The target is bacterial ribose 5-phosphate isomerase B: MAMKVIIGADPLGFAIKEDVKKYLLSSGYEVEDITGDGPIDYYNVGYNVGKRISSGEFERGIIFCGTGMGVNIVANKFPGVYCGLCESVLTAKLCRIINNCNVLSMGGTLNGGFKAVEMAKAFMETGFSEGFSEASPEFLQKSFCCVQDIESEIFN

The starting design is an 89-residue minibinder: DDLADLSLDEVLSPEYGNAERKERLRTYYRSHIDRYYKHKAELQGLSPEELEDEKQANMDEVDALVDKYFDADDEDALPILYQFMLDNH

The two are predicted to dock like this:
């Protein structure tokens, strides 16, 4: 079964979002592109994607703006959203392994399309907690539970 | 371009002969450089002509590494080319 992924971009992230979208479609993912008709402001990207990840409608999202920071900030306002702002293939992989990030954000002014696709690929293909030599899966799982406990305290 | 949207494994599939894989790999990376410079021109408000010398220099680097990999059997050229693309495109 193909995993569903939600994506969206502001004007500065739109071009690399299109490159990533082509990768996702060619890899058999079911893609919901909230900016299929054109880019929208970064805060609406973060809001709409963050809401739909938070509700459980989508398990994964990839969002783009000028630096990736604005969409990241807004998406992370939603409970259950763990958005990793990444600027490398390694951090896109490690945000999955270490932090169980369910949303990837990146910047269209900072990354070319080849790198963006490789970052998206690493993010989509990497699981949680396994394959990090500096910490056991058990430690990473417990740490994530602690992050979720903090989140629960904040939102309650 | 349809080659740019494939995985590297598909581009270099053993179903193709060496000469064909060489040209497929060249086209694959050159297509990504074309996309990069189109995006850069739009982002910076420049014409494609203003970026042509820089673009050609990057195309030449791809060509040289592809030639090393296929013509000189330099296995290290492939990961070097991949890293060059990550660093610059």
């Amino acid at each position: 079964m193909a995993m569903k992924v939600i994506i969206g971009a502001d004007p500065l992230g739109f071009a690399i979002k299109e490159d990533v979208k082509k990768y996702l479609l060619s890899s058999g993912y079911e893609v919901e592109d909230i900016t299929g008709d054109g880019p929208i402001d970064y805060y609406n990207v973060g809001y709409n994607v963050g809401k739909r990840i938070s509700s459980g409608e989508f398990e994964r999202g990839i969002i783009f703006c000028g630096t990736g920071m604005g969409v990241n900030i807004v998406a992370n306002k939603f409970p259950g959203v763990y958005c990793g702002l990444c600027e490398s293939v390694l951090t896109a992989k490690l945000c999955r392994i270490i932090n169980n990030c369910n949303v990837l954000s990146m910047g269209g002014t900072l990354n070319g399309g080849f790198k963006a696709v490789e970052m998206a690929k690493a993010f989509m293909e990497t699981g949680f907690s396994e394959g990090f030599s500096e910490a056991s899966p058990e430690f990473l799982q417990k740490s994530f539970c602690c992050v979720q406990d903090i989140e629960s305290e904040i939102f309650n | 371009d349809d080659l740019a949207d494939l995985s590297l494994d598909e581009v270099l599939s053993p179903e193709y002969g060496n000469a064909e894989r060489k040209e497929r790999l060249r086209t694959y990376y050159r297509s990504h450089i074309d996309r990069y410079y189109k995006h850069k021109a739009e982002l910076q408000g420049l014409s494609p002509e203003e970026l042509e010398d820089e673009k050609q220099a990057n195309m030449d680097e791809v060509d040289a590494l592809v030639d090393k990999y296929f013509d000189a059997d330099d296995e290290d050229a492939l990961p070097i080319l991949y890293q060059f693309m990550l660093d610059n495109h």

All structures and outcomes here are computed rather than measured, reflecting how a structure prediction model rates each variant's interface.

## Design 1: Tyr82 and Leu86

Tyr82→Leu + Leu86→Met, both in the binder's fourth helix, scores far below the starting design. Leucine still packs against the target's Phe114, but lacks the hydroxyl that let Tyr82 hydrogen-bond to target Glu118. Methionine keeps most of Leu86's partners but loses target Lys115. Either loss could matter, and neither mutation is kept.

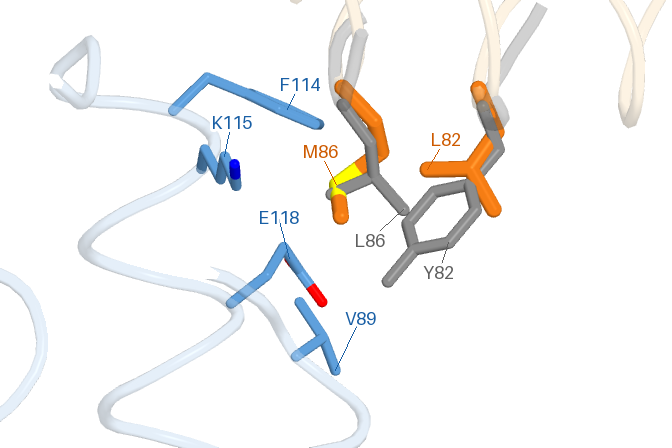
Tyr82→Leu + Leu86→Met, with old side chains in gray, new ones in orange, and target Val89, Phe114, Lys115 and Glu118 in blue. Throughout, dashed lines are the polar contacts of just the one model drawn; some don't hold up in repeat predictions, and the text doesn't count them.

## Design 2: Tyr29 and Arg35

In the second helix, Tyr29→Gly + Arg35→Leu also scores far below the start. Glycine gives up Tyr29's packing against target Phe114 and may loosen the helix. Leucine rests against target Asp19 and removes a positive charge that sat near target Lys22, but any relief from that repulsion appears to be outweighed.

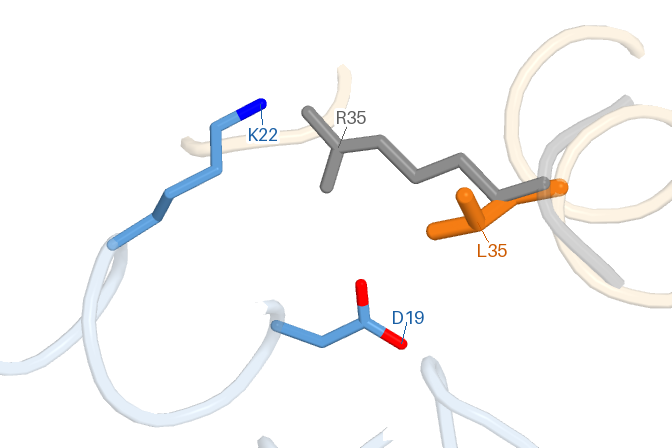
Arg35→Leu beside target Asp19 and Lys22.

## Design 3: Tyr36

With Tyr36→Ile, the score falls far below the starting design's. The second-helix tyrosine lay against Gly112 in a target loop, whereas isoleucine only grazes neighboring Gly113 and Phe114. Glycine leaves the backbone exposed, and a flat ring probably covers that surface better than a shorter, branched side chain.

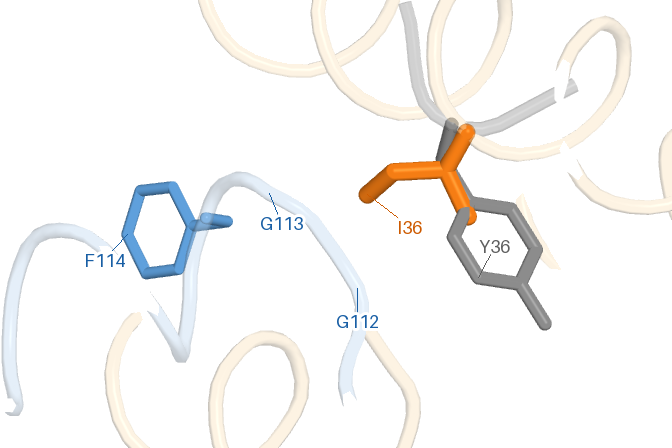
Tyr36→Ile with target Gly112, Gly113 and Phe114.

## Design 4: Asp5 and Tyr36

Asp5→Gln + Tyr36→Gln lands far below the start. In the binder's opening loop, Gln5 still meets target Lys22, but the backbone hydrogen bond to target Ser26 is gone. Gln36 hardly reaches target Gly112. That fits a need for the ring at position 36, though either mutation could be responsible.

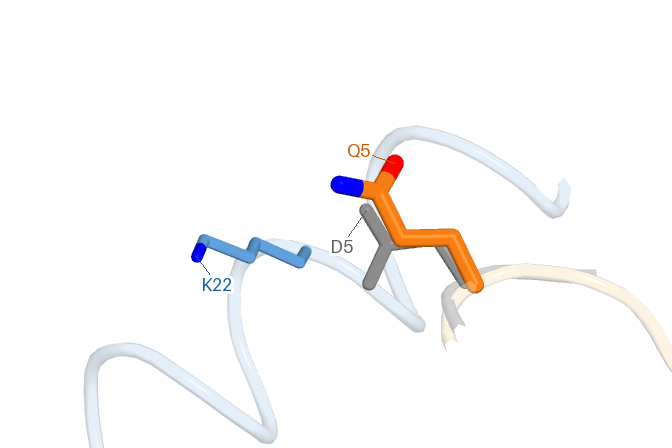
Asp5→Gln next to target Lys22.

## Design 5: Asp5 and Leu86

The pair Asp5→Asn + Leu86→Gln scores far below the starting design. Uncharged Asn5 keeps the backbone bond to target Ser26 but loses contact with the target's positive Lys22. Leu86 nestled among target Val89, Phe114, Lys115 and Glu118, and glutamine retains only Val89. A polar amide is probably a poor match for the hydrocarbon surfaces there.

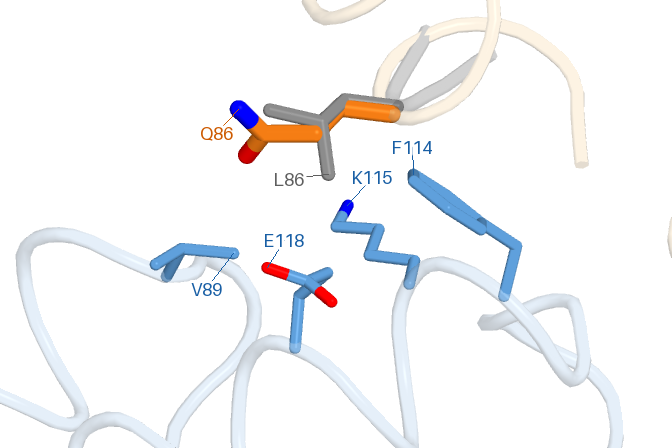
Leu86→Gln with target Val89, Phe114, Lys115 and Glu118.

## Design 6: Arg35

On its own, Arg35→Tyr scores far below the start. The like-charge pairing with target Lys22 disappears and the ring packs against target Asp19, but the binder's His39 loses its hydrogen bond to that aspartate. A bulky, neutral neighbor may suit the carboxylate less well than arginine does.

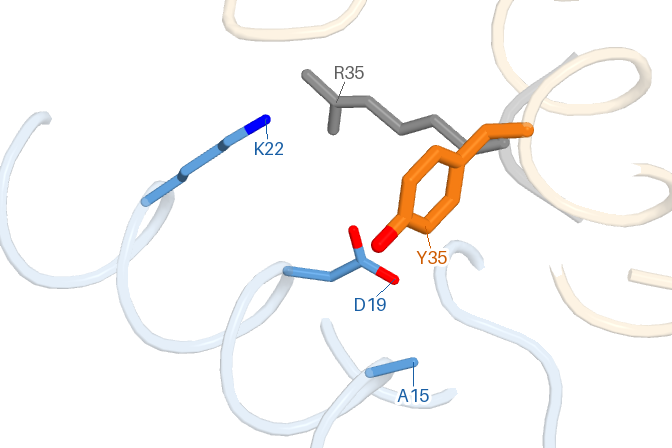
Arg35→Tyr near target Ala15, Asp19 and Lys22.

## Design 7: Met85

Met85→Arg puts the design far below the start. This fourth-helix methionine is one of several binder side chains gathered around target Phe114, and with arginine the model cannot place the binder reliably. The cost of burying a charge in that hydrophobic cluster is a plausible cause.

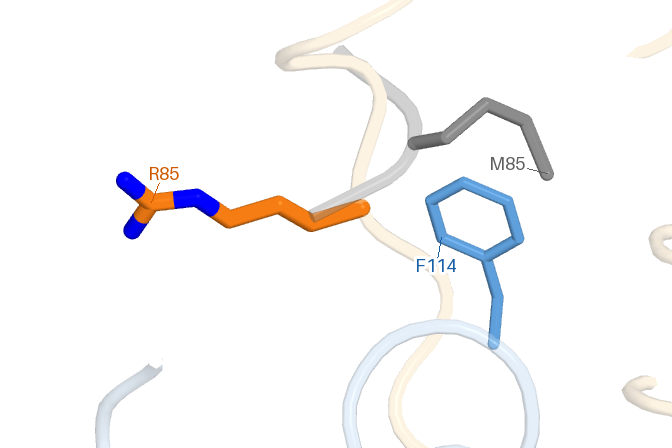
Met85→Arg by target Phe114, with the variant laid onto the starting design's pose.

## Design 8: His89

At the binder's C-terminus, His89→Ser scores below the starting design. The histidine's backbone hydrogen-bonds to the backbones of target Gly113 and Phe114, while serine keeps only the link to Phe114. Binder Asp5 also loses its bond to target Ser26. The histidine side chain may help by positioning the end of the chain.

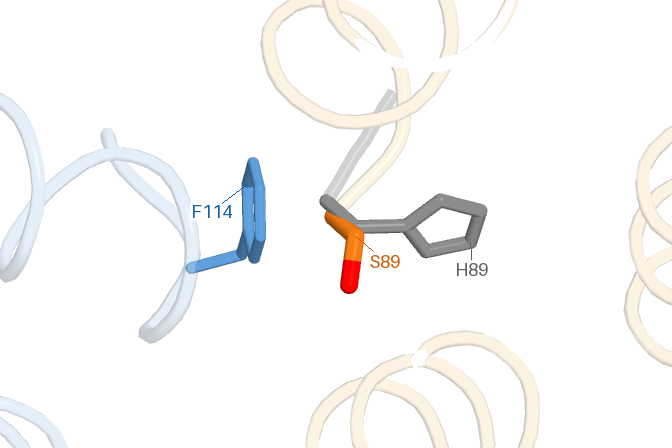
His89→Ser alongside target Phe114.

## Design 9: Tyr29 and Tyr82

Tyr29→Leu + Tyr82→Gly comes in far below the start. Both tyrosines leaned on target Phe114, and Tyr82 also hydrogen-bonded to target Glu118. The new complex is too uncertain to read contacts from. Glycine probably leaves a gap and weakens the fourth helix, but its effect cannot be separated from the leucine's.

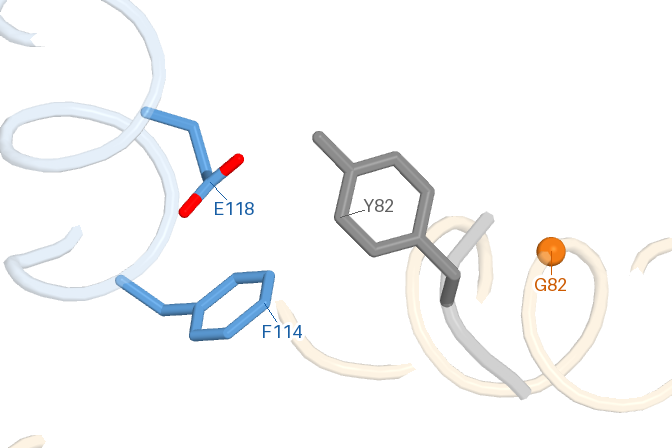
Tyr82→Gly with target Phe114 and Glu118, the variant superimposed on the starting design's pose.

## Design 10: Asp5 and Tyr29

Asp5→Glu + Tyr29→Met scores above the start and becomes the best design so far, so both mutations carry forward. Glu5 preserves the negative charge, the packing against target Lys22 and the backbone bond to target Ser26. Met29 meets target Phe114, as the tyrosine did. Flexible methionine might fit that ring more comfortably, but the unchanged contacts do not explain the gain.

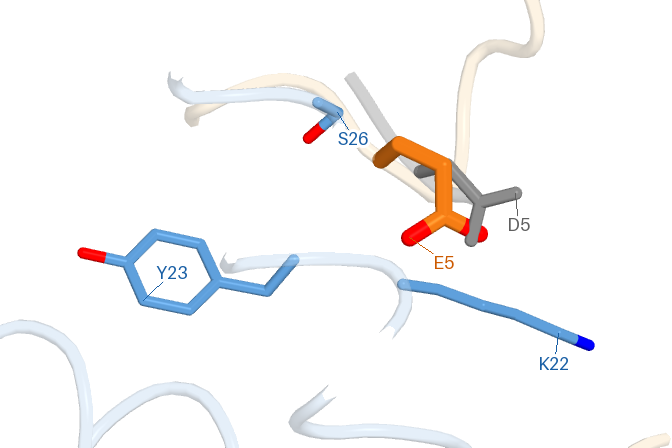
Asp5→Glu beside target Lys22, Tyr23 and Ser26.

## Design 11: Glu5

Glu5→Tyr scores far below the best design so far. The ring spreads across target Asp19, Lys22, Tyr23 and Val117 and hydrogen-bonds to Asp19, which also gains a salt bridge with binder Arg35. However, the backbone bond to target Ser26 goes, and binder His39 loses its hold on Asp19. The added contacts apparently cannot make up for the lost bonds or the missing negative charge.

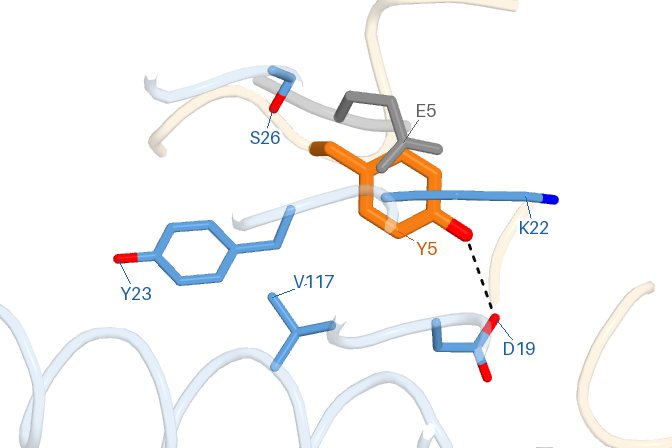
Glu5→Tyr among target Asp19, Lys22, Tyr23, Ser26 and Val117.

## Design 12: Glu5 again

Glu5→Asp, which restores the original residue while keeping Met29, scores above the best design so far and takes its place. Asp5 makes the same contacts with target Lys22 and Ser26. Elsewhere, binder Ser7 now packs against target Lys121, and binder Asp9 forms a salt bridge with that lysine. Binder Arg35 pairs with target Asp19, while binder His39 stops packing against it but keeps its hydrogen bond. The shorter acid may let the opening loop settle more favorably.

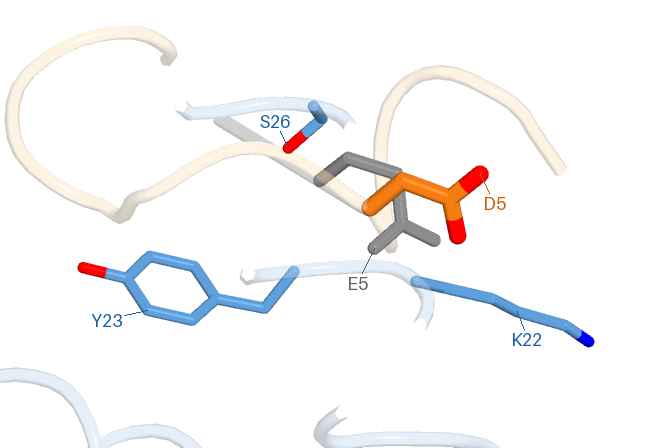
Glu5→Asp with target Lys22, Tyr23 and Ser26.

## Design 13: Tyr28 and Arg35

Combining Tyr28→His + Arg35→Tyr gives a score far below the best design so far. In the second helix, Tyr28 packed against target Phe114, which the smaller, more polar histidine only brushes. Tyr35 forfeits the salt bridge to target Asp19 and makes little contact in return. Arg35→Tyr was already costly alone, so the histidine's share is unclear.

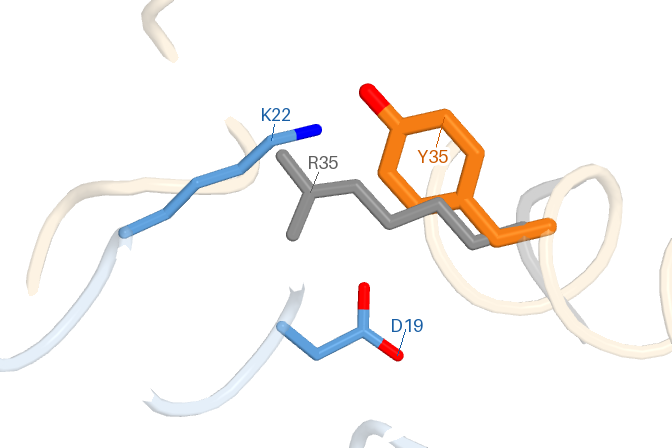
Arg35→Tyr next to target Asp19 and Lys22.

## Design 14: Tyr36 and Leu43

Tyr36→Gly + Leu43→Glu falls far below the best design so far, and the model finds no dependable binding arrangement. Glycine removes the ring that covered target Gly112. Farther along the second helix, glutamate puts a charge where Leu43 lightly touched target Leu12. Design 3 suggests that losing the ring could be enough, although both mutations may contribute.

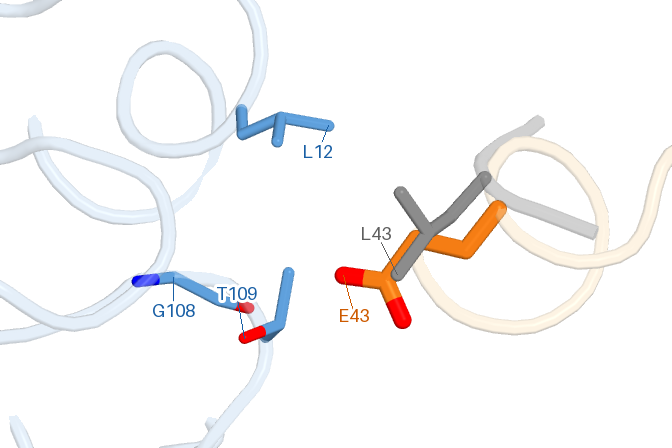
Leu43→Glu near target Leu12, Gly108 and Thr109, with the variant laid onto the earlier design's pose.

## Design 15: His39 and Tyr82

With His39→Pro + Tyr82→Arg, the score is far below that of the best design so far. Proline abandons His39's contacts with target Ala15 and Asp19 and may distort the second helix. Arg82 still lies against target Phe114 and swaps a hydrogen bond for a salt bridge with target Glu118. The whole binder shifts, losing its links to target Ser26 and Lys121, which the new charge pair seemingly cannot offset.

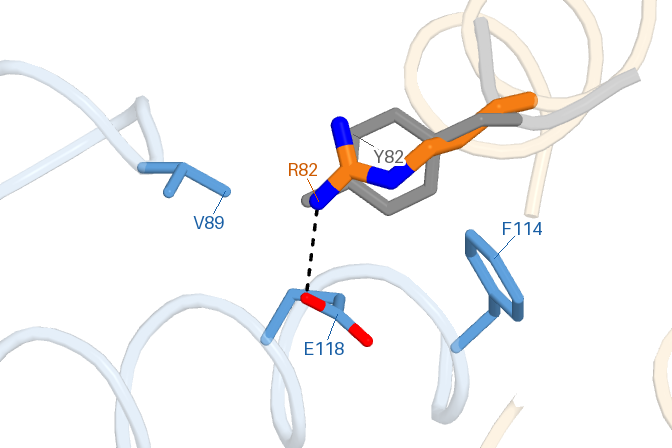
Tyr82→Arg with target Val89, Phe114 and Glu118.

## What this target wants

The best design overall is design 12: DDLADLSLDEVLSPEYGNAERKERLRTYMRSHIDRYYKHKAELQGLSPEELEDEKQANMDEVDALVDKYFDADDEDALPILYQFMLDNH

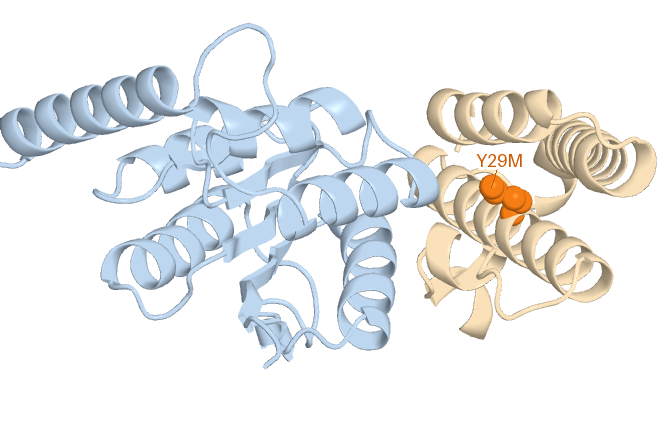
The final complex, with the target in pale blue, the binder in pale orange and the Tyr29→Met side chain as orange spheres.

This design scores above the start and differs from it only by Tyr29→Met, so that mutation accounts for the net gain in predicted binding.

The predictions favor a hydrophobic cradle around target Phe114, built from binder Tyr28, Met29, His32, Tyr82, Met85 and Leu86. Position 82 seems best served by a ring that can also hydrogen-bond to target Glu118, and position 86 by a branched, nonpolar side chain. Nearby, the favored binder lays the flat ring of Tyr36 over target Gly112 and uses His89 to pair backbones with the same loop.

Around that core, the predictions prefer polar residues on the binder: a short acid at position 5 beside target Lys22 and Ser26, and Arg35 and His39 facing target Asp19. Binder Asp9 adds a modelled salt bridge to target Lys121, though no mutation tests it. The predictions argue against putting charged or more polar residues into the cradle, replacing interface helix residues with glycine or proline, and trading the charges at positions 5 and 35 for aromatic bulk.